# Side-chain changes in a minibinder against a bacterial DUF3108 protein

The target was a bacterial protein containing a DUF3108 domain. Its binding site combined β-strands with neighbouring loops and presented both nonpolar and charged side chains.

Target sequence: MPYRSIRGRIRYSSHEPERFGEERGREYFSITQQADGTDVLQAHCEIDDAPSVTRDIVQALRHSDSAPLDCSVRLTVGDKFEGTGWFRFTDKLAECETFNQRDGRITQRMELEAPVQWMQCHPIAGDGLLMRLYDLSQGPGKQHFPNMMLSSPDHRGATGPMLFKMGFSLVYVGETEITVEAGTFHARHFQVTDTAADLPEEHPPYNVWVTADDDYILLRAEVGGYMQTHYELAELDYFAAQDGKTEASKPAVETPA

Starting 86-residue minibinder: MDFEDFLDIIREAAKDKDFTEEELKEIAKIYYDMYKNGKFSKAGLEKLKKLGLDMSEDELIQLFYVLLQRRLYPNMEFYSESPRYR

The predicted pose of the binder on its target:
Amino acid sequence: MPYRSIRGRIRYSSHEPERFGEERGREYFSITQQADGTDVLQAHCEIDDAPSVTRDIVQALRHSDSAPLDCSVRLTVGDKFEGTGWFRFTDKLAECETFNQRDGRITQRMELEAPVQWMQCHPIAGDGLLMRLYDLSQGPGKQHFPNMMLSSPDHRGATGPMLFKMGFSLVYVGETEITVEAGTFHARHFQVTDTAADLPEEHPPYNVWVTADDDYILLRAEVGGYMQTHYELAELDYFAAQDGKTEASKPAVETPA
Amino acid sequence: MDFEDFLDIIREAAKDKDFTEEELKEIAKIYYDMYKNGKFSKAGLEKLKKLGLDMSEDELIQLFYVLLQRRLYPNMEFYSESPRYR
Repeated sequence: MPYRSIRGRIRYSSHEPERFGEERGREYFSITQQADGTDVLQAHCEIDDAPSVTRDIVQALRHSDSAPLDCSVRLTVGDKFEGTGWFRFTDKLAECETFNQRDGRITQRMELEAPVQWMQCHPIAGDGLLMRLYDLSQGPGKQHFPNMMLSSPDHRGATGPMLFKMGFSLVYVGETEITVEAGTFHARHFQVTDTAADLPEEHPPYNVWVTADDDYILLRAEVGGYMQTHYELAELDYFAAQDGKTEASKPAVETPA
Repeated sequence: MDFEDFLDIIREAAKDKDFTEEELKEIAKIYYDMYKNGKFSKAGLEKLKKLGLDMSEDELIQLFYVLLQRRLYPNMEFYSESPRYR
């Protein structure tokens, strides 16, 4: 069975009053959906605000529930190498090996009583896949996830990397139609809440819209408070590799509407 | 978190260090004000520098998160030769 690839670009824009609508960054991502039920997210993120950030990540996730398998992160801050690291997750262990300029090598390990539900490496495209954690069969509501981990507590993902743990909740608001630069889509709307138990202050309100399908492609995200940033899908392309076994089969005829 | 929570975290992290109680309170107040205001003040950063915490804002924030994580999740093993995490 061949892989399927989803590729896109997300535009980061300021919602600060004096800078409203100014592009402040961008992200290029691909998600490769493998036949073995693994999704691999690759993302290159650029944040222009000083000190500038470029972040490169590769994350392997279980397709069914976005549970992390492994990932890597490389950070450049202010045009200088900041740090890099590798993370691995099993049912019984979360671990990382990282290196950063200030502290050198850091090793972390945690024996798990329950599997890690999400690994936040800070690409905005990843926040779409995060919403797969919500059990849609329950309808709109709120669900709690105590076992998230993250590579950096910084909202730009601009420190470390190293391993941190927190809990959070997802609110499923409902479905709507939205228009973004990449097109018009049927969307599911989610909010991230209840972060104050593990942070000194509650995370500013964070709203995320994803495609209303199994791909959970990030369409729009908005964060308020001191962040005041808008994220919007600008480009989206699909690619499906053709399996040698399936090349003998005639493709289904698709007639556009 | 209230001010006493910040102070407890700083106190525990620095119990083997050469900080006076007044210096610990000053450090805790600078972090408390930073989280209430969303950023460090210039005066706060200068005071931290004079107390030996001469690092970037992002590094100061990450240090505090490491200290908070040790309090909340003591079963996460952390191995580093860096002086600031020992």

The binder's fourth helix lay across the target's P153, M162 and F164, and its strand paired with the target's backbone at T107 and R109. Several binder side chains gathered around the target's P200, while the binder's tail reached the target's R102 and D103.

All structures and binding effects here were computed, and only experiments could confirm them. Each trial altered the working design, meaning the best one so far, and was compared with it.

## Trial 1: Y35→G

Y35→G was predicted to weaken binding and was not kept. The tyrosine, in the binder's second helix, had rested against the target's P200, whereas glycine only grazed the target's E201. The binder's K36 also lost its salt bridge to that glutamate. Aromatic rings fit well against proline, so the change probably removed a useful support, and glycine may also have loosened the helix.

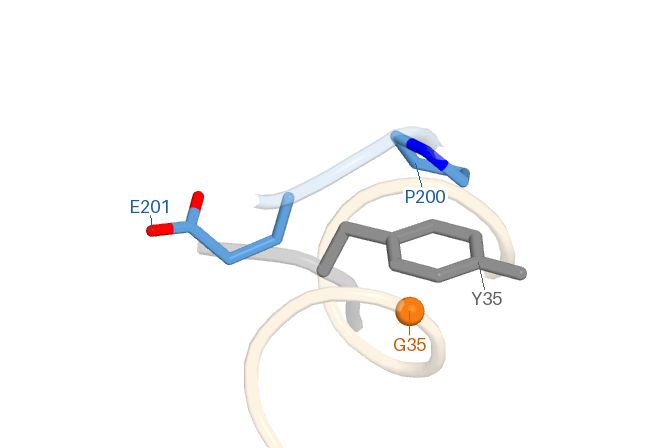
Y35→G near the target's P200 and E201, with the old side chain in gray, the new one in orange and target residues in blue. Dashes in these pictures mark polar contacts in a single prediction; a bond that most other predictions lack is treated as absent in the text.

## Trial 2: F64→G/N75→W

F64→G/N75→W scored far below the working design and was dropped. The binder's helical F64 had touched the target's P200, and its loop residue N75 the target's M110. The variant could not be placed reliably on the target, so its contacts were unknown. Either the missing phenyl ring or the bulky tryptophan could have been responsible.

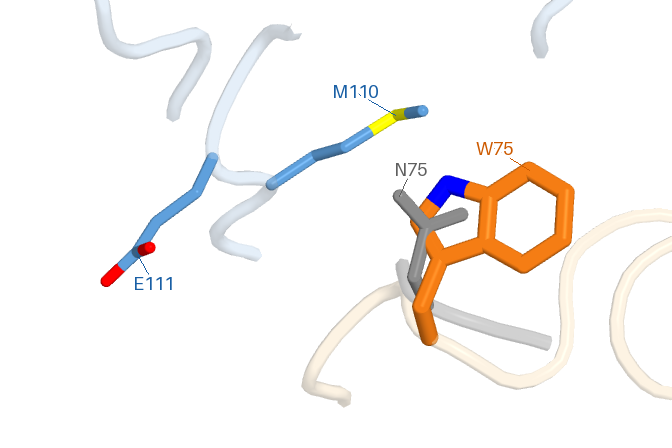
N75→W beside the target's M110 and E111.

## Trial 3: M55→L/D58→E/L72→K

M55→L/D58→E/L72→K was predicted to strengthen binding and became the working design. In a binder loop, M55 had made no lasting contact, but leucine leaned against the target's R102. On the fourth helix, the longer E58 formed a salt bridge with the target's R156, although it remained near the like-charged D154. Farther along, L72 had simply touched the target's acidic D198, whereas lysine added a salt bridge to it and a hydrogen bond to the target's A197 backbone. Better charge pairing was a plausible explanation, but no single change could be credited.

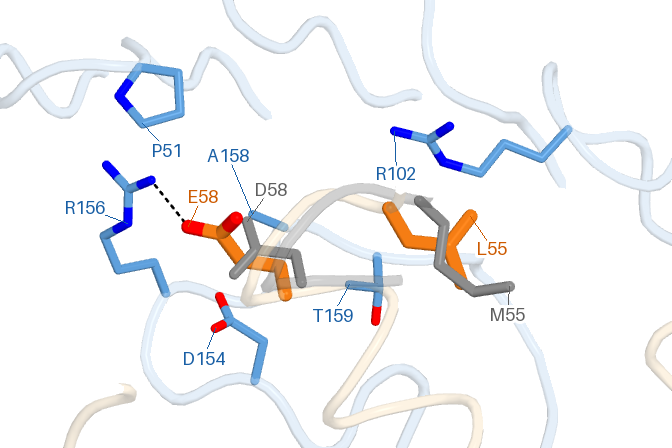
D58→E and M55→L with the target's R102, D154, R156 and T159.

## Trial 4: Y65→F

Y65→F came out ahead in the prediction and was carried forward. Both rings, projecting from the binder's fourth helix, nestled among the target's P153, F164 and L199. Phenylalanine gave up the tyrosine's hydrogen bond to the target's D198 backbone. In such nonpolar surroundings, that bond may not have repaid the cost of stripping water from the hydroxyl.

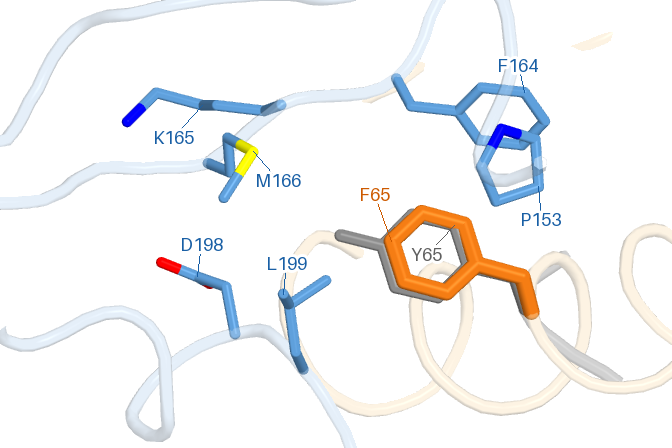
Y65→F among the target's P153, F164, D198 and L199.

## Trial 5: Y79→E

Y79→E was predicted to be harmless but no improvement, so tyrosine stayed. Glutamate lost the ring's contact with the target's T107 while preserving the backbone hydrogen bond to it. This position in the binder's strand seemed to contribute mainly through its backbone, as strand pairing allows.

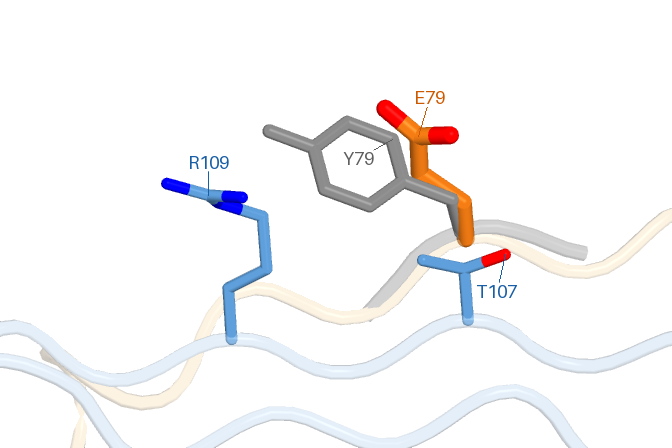
Y79→E opposite the target's T107 and R109.

## Trial 6: F78→I/R84→L

The prediction put F78→I/R84→L ahead, and both changes were adopted. In the binder's strand, F78 had touched the target's I106, Q108 and M162; isoleucine kept only Q108, while the binder's Y85 gained contact with M162. In the tail, R84 had formed a salt bridge with the target's D103, whereas leucine lay against the target's R102.

Isoleucine's preference for strands may have helped, as may removing a positive charge near the target's arginine. The trial did not separate these possibilities.

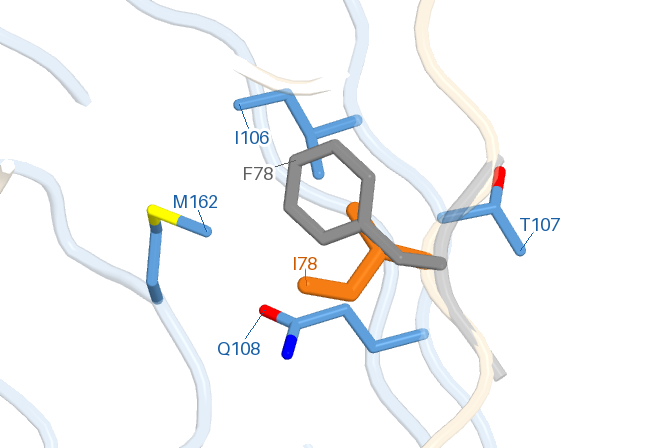
F78→I near the target's I106, Q108 and M162.

## Trial 7: Q62→V/F65→S/L68→F

Q62→V/F65→S/L68→F was predicted to diminish binding and was set aside. All lay on the binder's fourth helix. Q62 had spanned the target's P153, T159, M162 and F164 and hydrogen-bonded to T159; valine merely touched T159. Serine at binder position 65 no longer reached the target's L150 or L199. The binder's F68 extended leucine's contact with the target's P200 to D198 and L199, but any benefit was apparently outweighed by poorer coverage of the nonpolar patch.

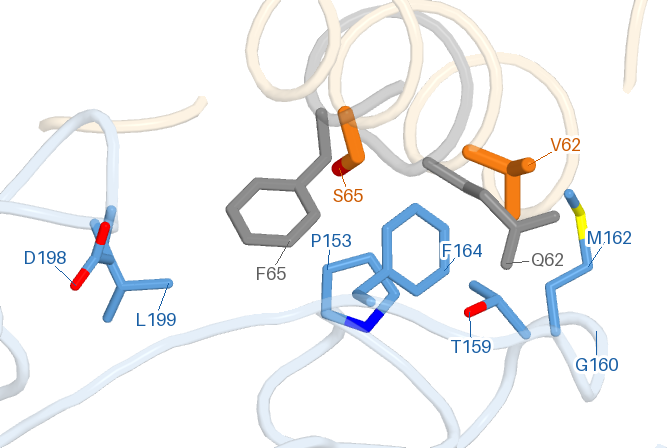
Q62→V and F65→S facing the target's P153, T159, M162, F164 and L199.

## Trial 8: L55→M/Q69→N

L55→M/Q69→N came out behind in the prediction and was not retained. Like leucine, methionine in the binder's loop touched the target's R102. The shorter amide on the binder's helix still met the target's F164 and hydrogen-bonded to its K165 backbone. These local contacts did not explain the result, though the binder's M1 did lose its hold on the target's P200.

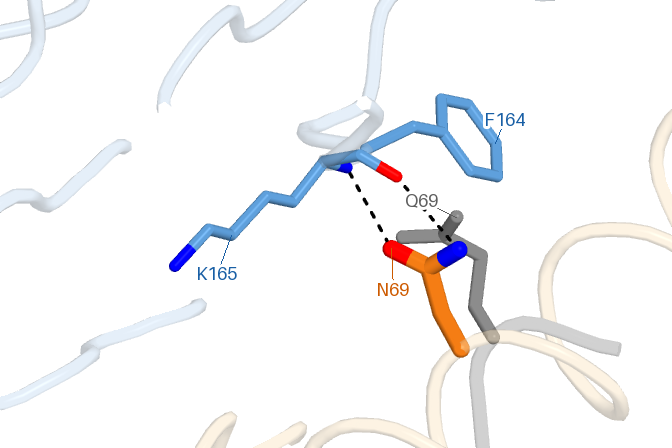
Q69→N beside the target's F164 and K165.

## Trial 9: E59→H/M76→L/L84→F

With E59→H/M76→L/L84→F, predicted binding weakened greatly, and the working design stood. Histidine on the binder's helix gained a hydrogen bond to the target's E82 but sacrificed glutamate's salt bridge to the target's R102. The binder's loop residue M76 had reached the target's M110, M149, L163 and F164; the shorter, branched leucine missed M149. In the tail, phenylalanine left the target's R102 and only brushed D103. The lost charge pair and shallower nonpolar fit were both possible causes.

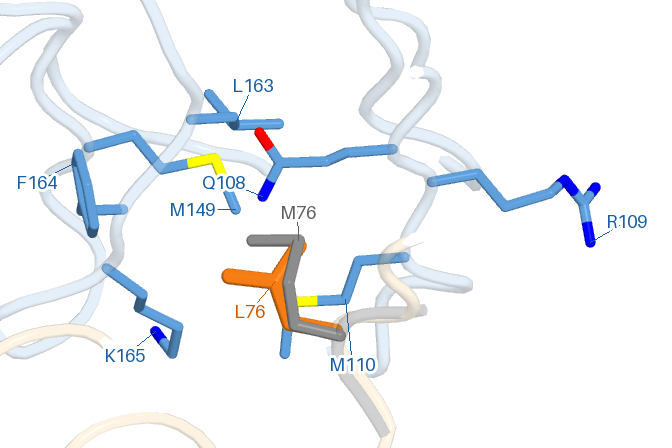
M76→L among the target's M110, M149, L163 and F164.

## Trial 10: F6→M/I61→L

F6→M/I61→L was predicted to be very harmful and was discarded. F6, in the binder's first helix, had lain against the target's P200, but methionine found no stable partner, and the binder's M1 also let go of that proline. On the fourth helix, leucine preserved isoleucine's contact with the target's P153. The lost aromatic ring was the more visible suspect, although neither change was tested alone.

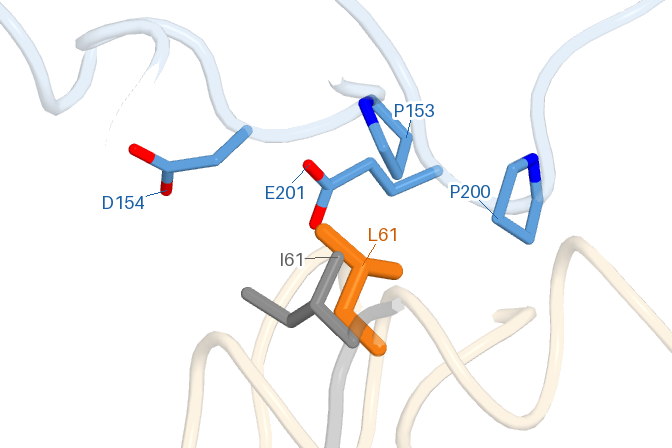
I61→L with the target's P153, D154, P200 and E201.

## Trial 11: E59→M/Q69→R/M76→R

E59→M/Q69→R/M76→R fell far behind in the prediction and was rejected. No trustworthy arrangement of the complex emerged. The binder's E59 had paired with the target's R102, its Q69 had bonded to the target's K165 backbone, and its M76 had sat among nonpolar target residues. Removing an acid and adding arginines near the target's K165 may have created an unfavorable, positively charged face.

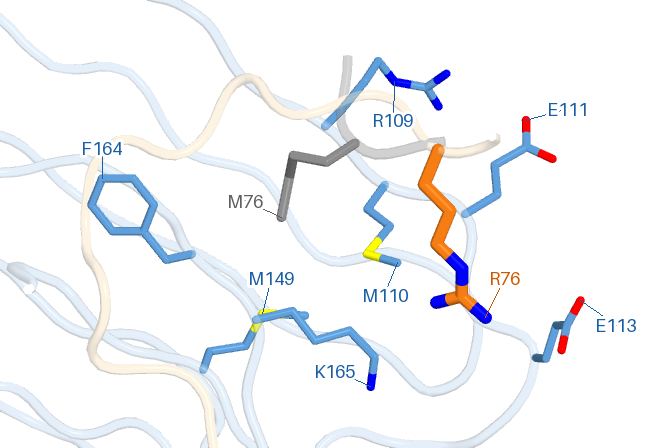
M76→R near the target's M110, M149, F164 and K165, with the variant laid onto the earlier design's pose.

## Trial 12: F65→R

F65→R was predicted to diminish binding sharply, so phenylalanine remained. Arginine still touched the target's P153 and F164 but lost L150 and L199, and the binder's M1 and F6 disengaged from the target's P200. Burying a charge without a partner is costly. Together with the tyrosine and serine variants, this suggested that binder position 65 favored a large, wholly nonpolar group.

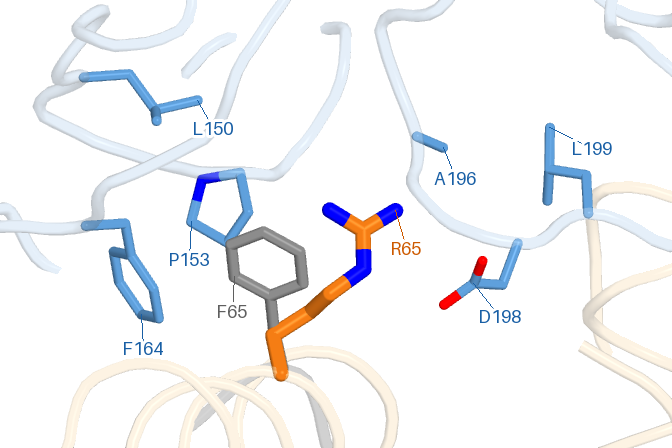
F65→R among the target's L150, P153, F164 and L199.

## Trial 13: E58→S

E58→S left predicted binding about the same and was not adopted. Serine on the binder's helix lost the salt bridge to the target's R156, but escaped the like charge of the target's D154 and hydrogen-bonded to the A158 backbone. These effects may have cancelled. The result also cast doubt on that salt bridge as the source of the gain in trial 3.

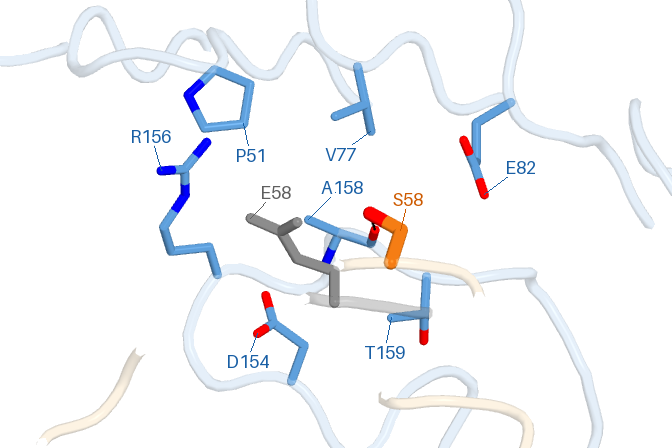
E58→S near the target's D154, R156, A158 and T159.

## Trial 14: Q62→H/I78→Q

Q62→H/I78→Q scored below the working design and was passed over. Histidine on the binder's helix reproduced glutamine's contacts, including the hydrogen bond to the target's T159. Glutamine in the binder's strand kept the target's Q108 and added I106. Neither explained the decline directly. A small shift in fit was possible, since the binder's L55, I61 and F65 lost touch with the target's R102, P153 and L150, respectively.

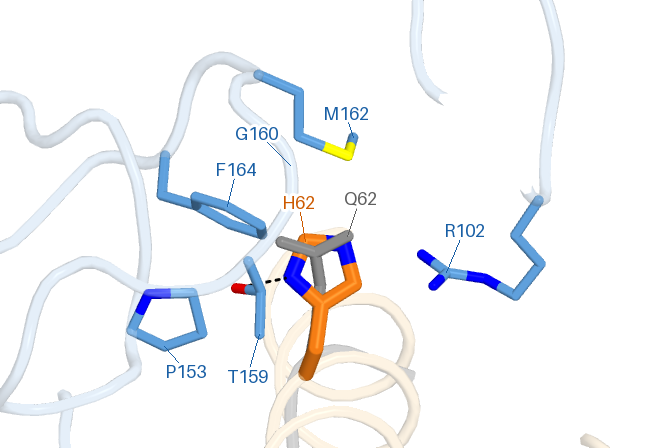
Q62→H against the target's P153, T159, M162 and F164.

## Trial 15: Y35→G/L84→R

Y35→G/L84→R was predicted to weaken binding severely and was not kept. Glycine again removed the binder's ring from the target's P200, leaving only glancing contacts. Arginine in the binder's tail restored the salt bridge to the target's D103 but stood close to the positively charged R102. The decline exceeded that for Y35→G alone, hinting that arginine added a penalty, although that earlier trial used a different working design.

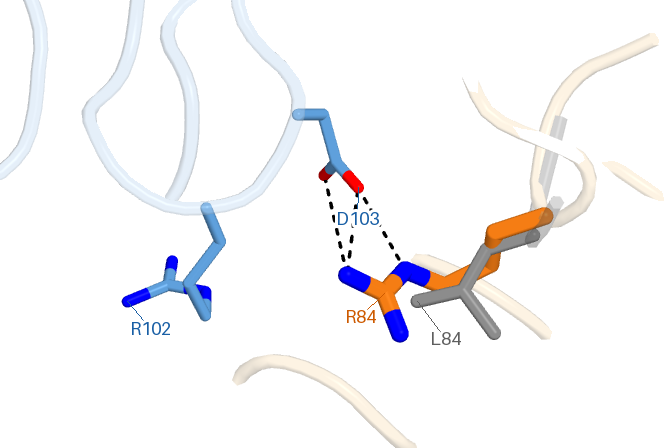
L84→R beside the target's R102 and D103.

## Trial 16: N37→T/L84→F

N37→T/L84→F made little difference to predicted binding, and the working design was unchanged. At position 37 in the binder's second helix, either residue only skimmed the target's Y226. Phenylalanine in the tail lay against the target's R102, as leucine had. This apparent tolerance suggested that L84→F alone did not account for the large loss in trial 9.

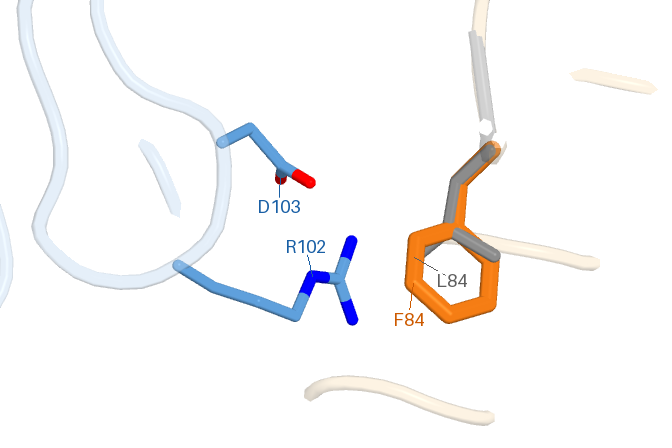
L84→F next to the target's R102 and D103.

## The final design

The best design was the one reached in trial 6, carrying M55→L/D58→E/Y65→F/L72→K/F78→I/R84→L. It scored far above the starting design, and its interface was predicted with confidence.

Final sequence: MDFEDFLDIIREAAKDKDFTEEELKEIAKIYYDMYKNGKFSKAGLEKLKKLGLDLSEEELIQLFFVLLQRRKYPNMEIYSESPLYR

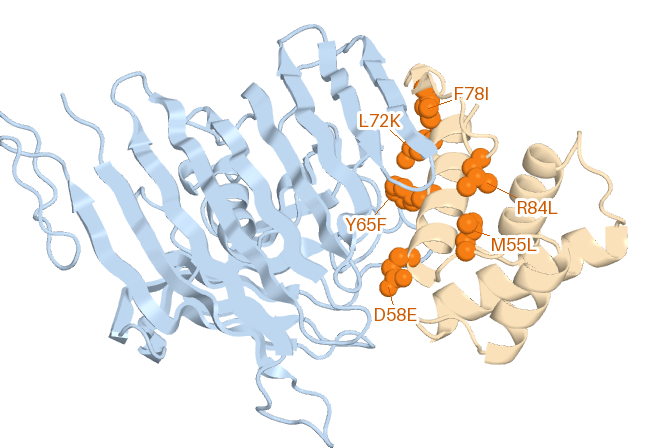
The final complex, with the target in pale blue, the binder in pale orange and side chains that differ from the start as orange spheres.

## What the predictions favored

The clearest preference was for phenylalanine at binder position 65, against the target's L150, P153, F164 and L199. Around the target's P200, the predictions favored keeping the binder's Y35 and, less certainly, its F6 and F64. Evidence from combined changes also supported the binder's Q62 and Q69 for hydrogen bonding beside the nonpolar patch, and its M76 for reaching the target's M149.

At the edges, the favored design paired the binder's E59 with the target's R102 and its K72 with the target's D198. It placed nonpolar side chains at binder positions 55 and 84, against the target's R102, and isoleucine at position 78 in the paired strand. Binder positions 58 and 79 tolerated the alternatives tried.

The predictions argued against polar or charged groups at binder position 65, against glycine in place of rings around the target's P200, and, more tentatively, against added positive charge near the target's R102 or K165.